The surface this binder covers runs from an exposed, largely hydrophobic strand across to a helix bearing charged side chains and a tyrosine. It belongs to a DUF7508 domain-containing protein from Halobacteria. The binder, a 77-residue minibinder, lays its N-terminal loop along the strand and brings two helices against the charged patch.

Target sequence: MPLQKPWRDLDRSAVASAPDRPGVYELGDGSGTVLAVDHGVLRDELKTALAYGDGDRVRWTEAHTLEQARELAADHRERLE

Starting design: NRPRLFYTEEERARRRMYALRVRLAEARELREAGSPEAAEAYRAELAETLRDMRRAVREFGEEAARRVAELLRDFAQ

Modelled complex:
Amino acid sequence: MPLQKPWRDLDRSAVASAPDRPGVYELGDGSGTVLAVDHGVLRDELKTALAYGDGDRVRWTEAHTLEQARELAADHRERLE
Amino acid sequence: NRPRLFYTEEERARRRMYALRVRLAEARELREAGSPEAAEAYRAELAETLRDMRRAVREFGEEAARRVAELLRDFAQ
């Protein structure tokens, strides 16, 4: 199941808004189709995604720890099967 | 055809290194532009990229350290 958060454009503003904290994120295309789901320190991951250039939109949710983020992302991915 | 919905740890590390290389290339372009505005943007972008390289080494370990060292060597030329 996709994150229950509104999409926003993946740009420098989104990167600046991303917390320097663990979390789960989704990358999407311009139509809102989920392209990728993963975890990490959100600001780092959004910087990577922006530079890599493989998504138009992004949304995320925070986790308490990087391990929790990994587990949540894995659960989310399993439900998208 | 299907979008990648999940990255392995190896893919996450590879994507991080690619992104760092792109950011160094962008910094090089700012350095070469020659204006005072570009020079300030260059210093800021380079500082941020170097900080992020240290974080990547911490997150991904010794192979990332070797890749970062290679990227910096190439950038210095």

All structures and shifts in binding described here are a computational model's assessment of predicted interfaces, not measurements.

The first variant changes the binder by R15->W and R55->Y, and it ranks far below the start. Binder R15 lies against target Y52 and forms a salt bridge with D54, while binder R55 pairs with target D20 and D44. Neutral rings cannot replace those charge pairings, a plausible reason why the model finds no reliable placement for the variant.

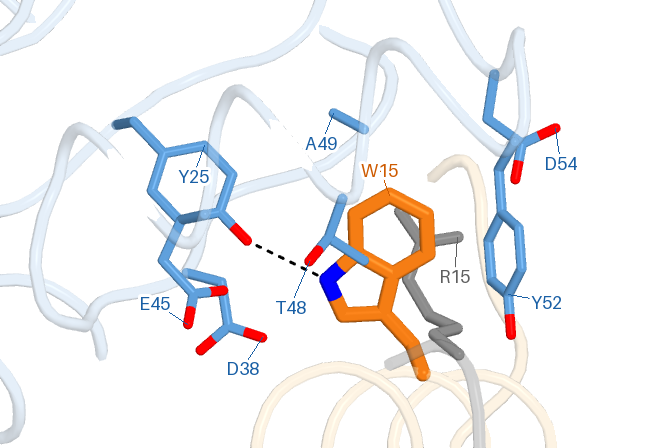
R15->W near target Y52 and D54, with the old side chain gray, the new one orange and target residues blue. Only one of the repeated predictions is pictured each time, with dashes for its possible hydrogen bonds; some don't hold up in repeat predictions, and the text doesn't count them.

With F6->Y and R16->N, the design scores far below the start. Binder F6 rests on target R77, and binder R16 pairs with target E45 and hydrogen-bonds to T48. Asparagine is probably too short, as well as uncharged, to stand in for arginine, but the new complex is too uncertain to inspect.

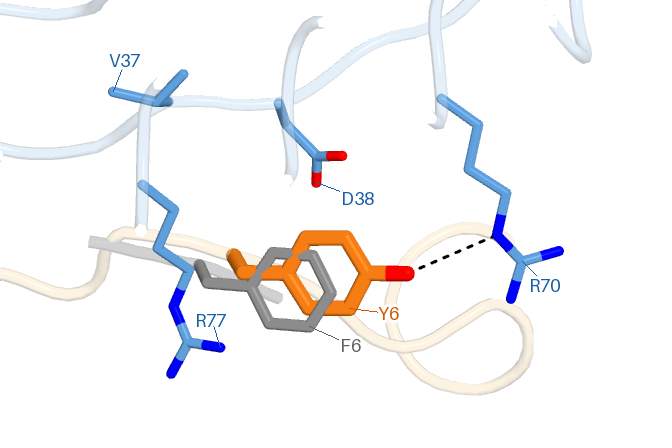
F6->Y beside target V37, D38, R70 and R77.

Combining R12->N, A19->T and V22->M ranks much lower than the start. Binder R12 loses the charge that pairs with target E45, and threonine adds bulk where A19 sits against target T48. Binder V22 only grazes target A51 beforehand. Without a dependable new structure, lost charge and crowding both remain possible explanations.

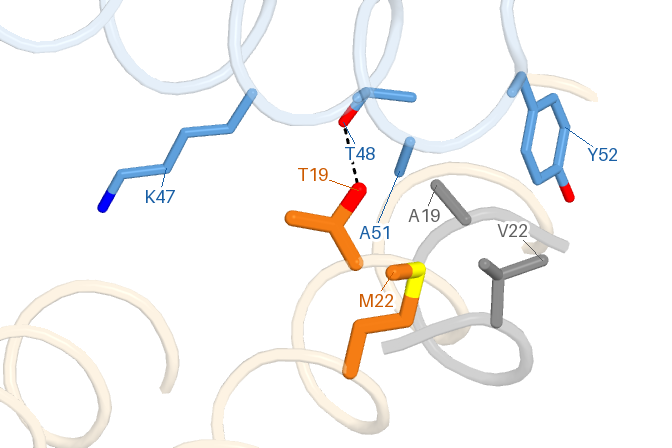
A19->T and V22->M near target K47, T48, A51 and Y52.

The variant carrying R16->H, Y18->F and E59->D scores below the start. Binder H16 touches target T48 and offers E45 a hydrogen bond in place of a salt bridge, which may be the cost. Other shifts do not compensate: binder F18 adds target A51 to its Y52 contact, binder F6 reaches target A73, and binder D59 withdraws from the like charges of target D44 and E45.

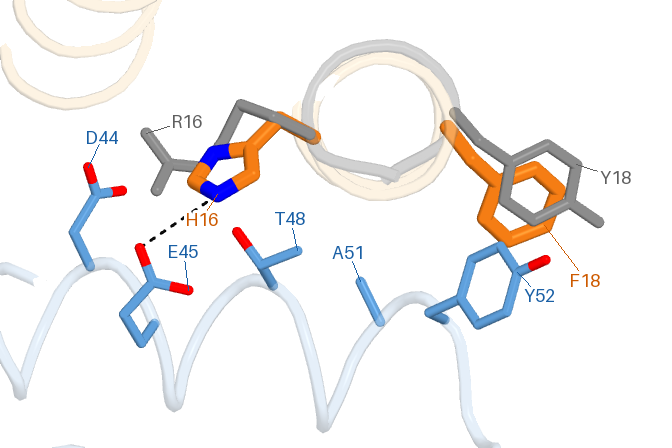
R16->H and Y18->F with target E45, T48, A51 and Y52.

Changing the loop by R4->V and Y7->F ranks higher than the start, and both changes carry forward in the best design so far. Where R4 merely brushes target L35 and A36, valine settles against target V34, A36, V37 and L80. Binder L5 gains a backbone hydrogen bond to target L35, and F7 keeps the tyrosine's contacts with target A36 and D38. Valine suits a hydrophobic strand and is the likelier contributor, although neither change is tested alone.

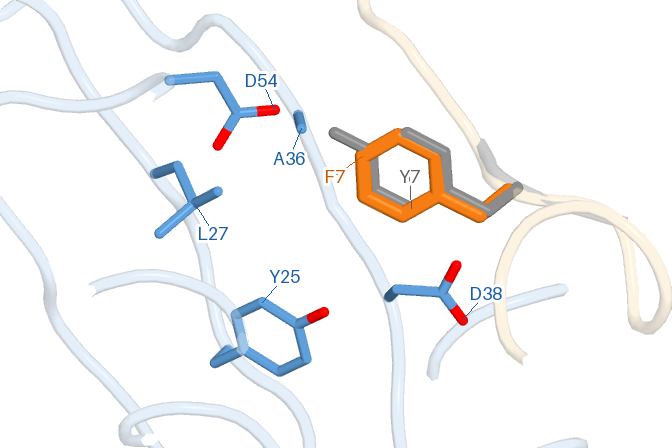
Y7->F among target Y25, L27, A36 and D38.

Next, R12->Y, D52->F and R55->P together score far below the best design so far. They remove the charges behind binder salt bridges to target E45, K47, D20 and D44, and proline may also disrupt the binder's second helix. No trustworthy bound arrangement emerges.

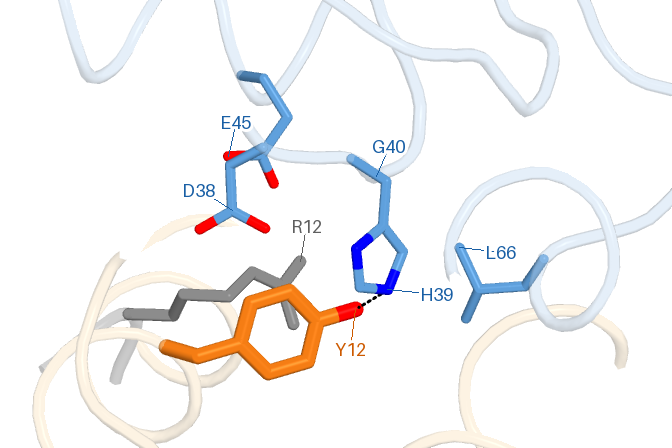
R12->Y near target H39, G40 and E45.

A variant with R2->E, F6->I and R23->A ranks lower. Binder F6 spans target V37, R77 and L80, whereas isoleucine reaches only R77, suggesting that the broad ring fills this spot better. Binder position 2 makes no lasting contact either way, and removing R23 from beside the like-charged target K47 does not rescue the combination.

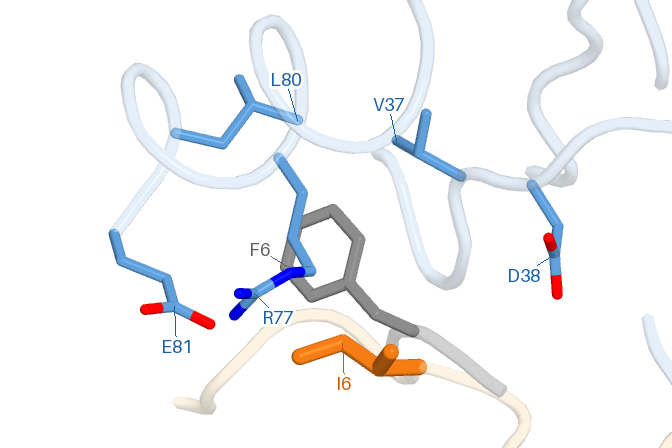
F6->I beside target V37, R77 and L80.

Pairing V4->I with D52->I scores far below the best design so far. Binder I4 keeps valine's partners, but I52 puts a nonpolar group against target D44 and gives up the salt bridge to K47. Binder E48 loses its bridge to that lysine too, so disruption of the charged patch seems the likelier cause.

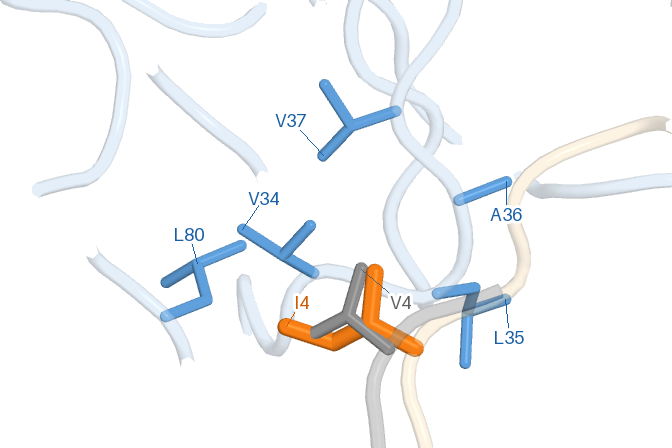
V4->I against target V34, A36, V37 and L80.

The changes V4->Y, R12->L and D52->E rank far lower, leaving the binder's placement uncertain. Tyrosine may crowd valine's hydrophobic site, and glutamate lengthens the acid facing target K47. Leucine can reproduce neither R12's salt bridge with target E45 nor its hydrogen bond to the backbone of target H39.

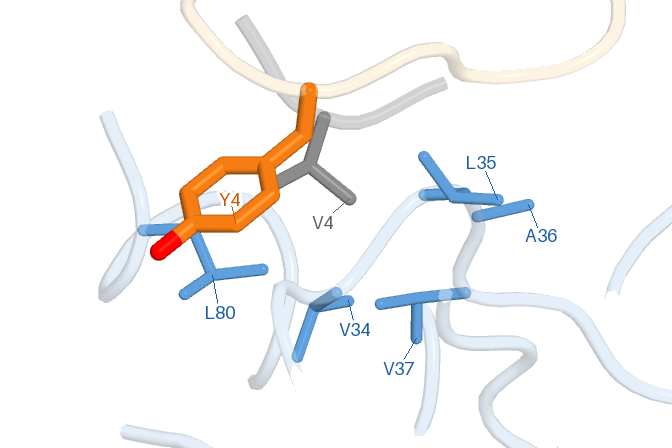
V4->Y beside target V34, A36, V37 and L80.

With V4->R, L5->R and R16->M, the variant scores far below the best design so far. Long, charged side chains replace the nonpolar ones lying on the target strand around A36, while methionine removes the charge facing target E45. Both regions appear mismatched, though the model offers no firm structure to confirm it.

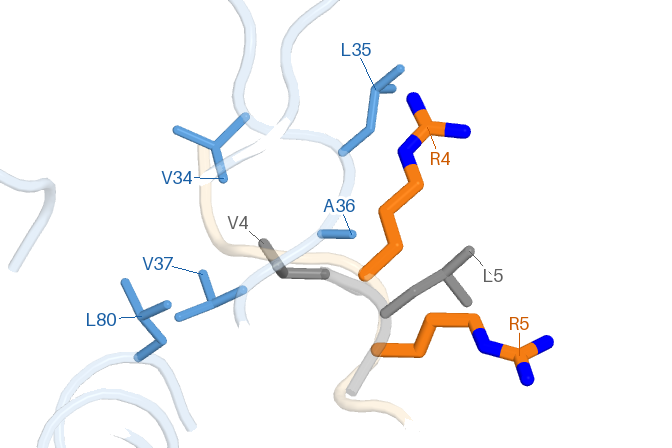
V4->R and L5->R, laid onto the earlier design's pose, near target V34, L35, A36 and V37.

Introducing R23->Q and A39->R leaves the ranking about level, and the variant is not kept. Binder Q23 only skims target K47, removing a close positive charge, and binder R39 has no lasting target contact. Binder R16 gains a salt bridge to target D44, yet these apparently helpful shifts bring no net benefit.

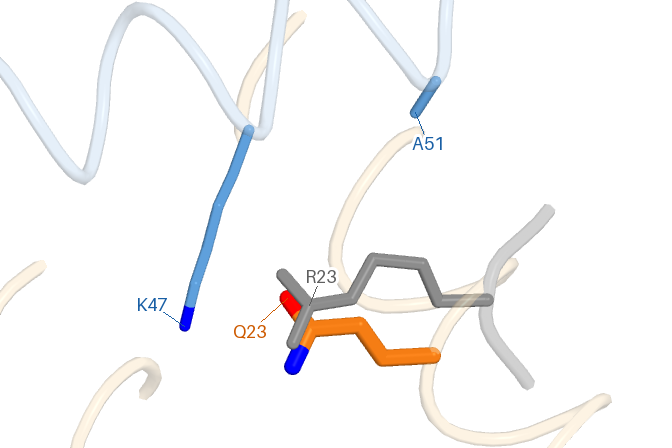
R23->Q near target K47 and A51.

The combination R16->Q, E26->D and E48->Y ranks much lower. Binder E26 has no regular partner to lose, but R16 and E48 pair with target E45 and K47 respectively. Neutralizing them plausibly explains why the binder can no longer be placed with confidence.

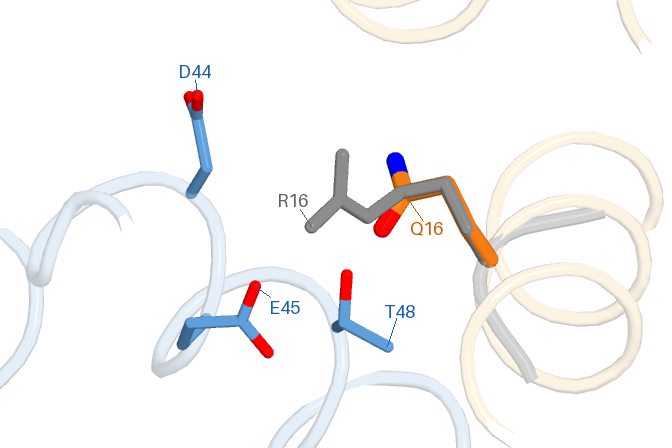
R16->Q, laid onto the earlier design's pose, beside target D44, E45 and T48.

Together, R2->H, V4->I and Y18->F score about the same as the best design so far, which stays. Binder H2 picks up target L35, I4 retains valine's contacts, and F18 still lies on target Y52. Isoleucine and phenylalanine thus look tolerable here, pointing to their companion changes in the earlier losses.

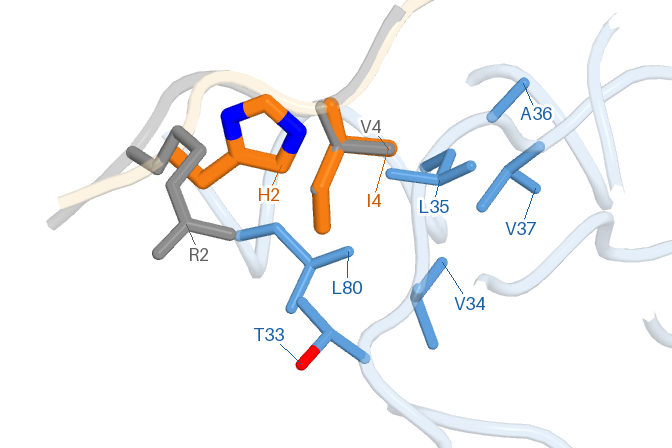
V4->I and R2->H along target T33, V34, L35, A36 and V37.

A variant bearing F6->M and Y18->P ranks far lower. Binder M6 keeps target R77 but trades V37 and L80 for A73 and A74, and binder F7 loses its packing against target A36 and D38. Binder P18 still touches target Y52, but may strain its own helix. Either disturbance could contribute.

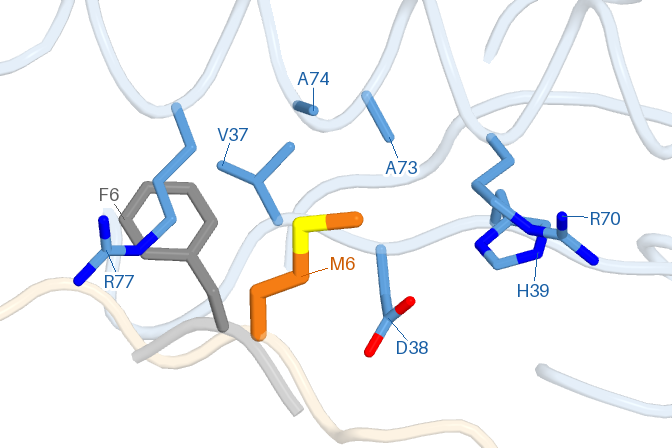
F6->M among target V37, A73, A74 and R77.

After Y18->W and D52->E, the design scores far below the best so far. Binder W18 still meets target Y52, and E52 still pairs with target K47, although binder R55 loses its bridge to target D20. The larger side chains may upset the fit, but the contacts do not explain so large a drop.

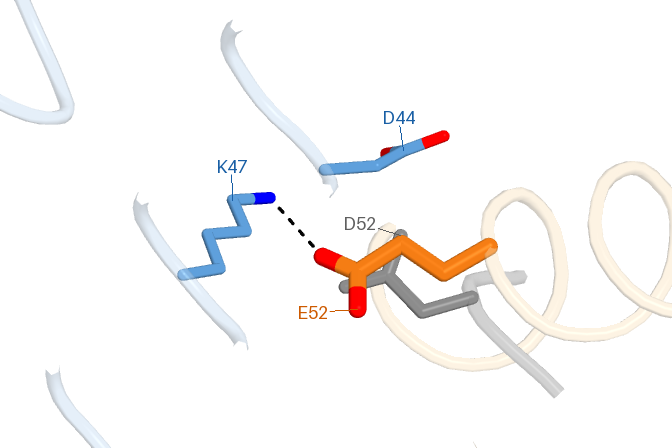
D52->E beside target D44 and K47.

The variant with L5->A, E32->D and A39->R ranks higher, and all three changes are kept. Binder A5 preserves leucine's backbone hydrogen bonds to target L35 and V37 and its contact with A36, so a large side chain seems unnecessary there. Binder D32 and R39 make no lasting target contact, leaving the gain unexplained.

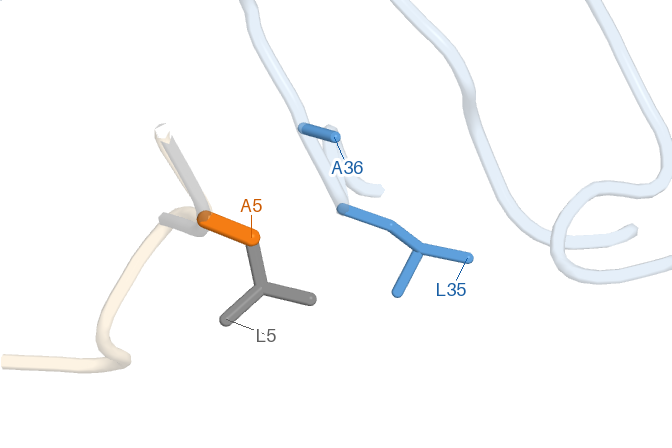
L5->A next to target L35 and A36.

This is the best design overall. It carries R4->V, L5->A, Y7->F, E32->D and A39->R, ranks far higher than the start, and has a confidently predicted interface.

Final design: NRPVAFFTEEERARRRMYALRVRLAEARELRDAGSPEAREAYRAELAETLRDMRRAVREFGEEAARRVAELLRDFAQ

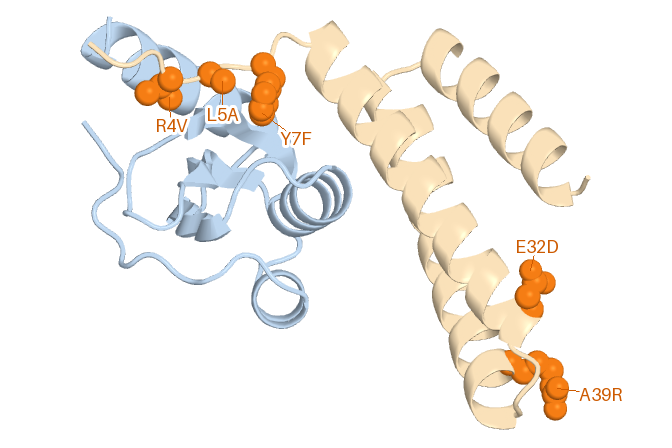
The final complex, with the target pale blue, the binder pale orange and side chains that differ from the start as orange spheres.

Along the target's strand, the predictions favor a binder loop held by backbone hydrogen bonds and hydrophobic packing. That means valine or isoleucine at binder position 4, as little as alanine at 5, and phenylalanine at 6 and 7.

Across the charged patch, they favor complementary charges: binder R12 and R16 for target E45, binder R15 for target D54, binder R55 for target D20 and D44, and binder E48 and D52 for target K47. Tyrosine or phenylalanine at binder position 18 suits target Y52, with a small alanine at 19 against target T48. The predictions argue against neutralizing those charges, putting proline in the helices, or placing bulky or charged residues at position 4, and even lengthening D52 deserves caution. Because every variant combines changes, each single-position preference remains an inference.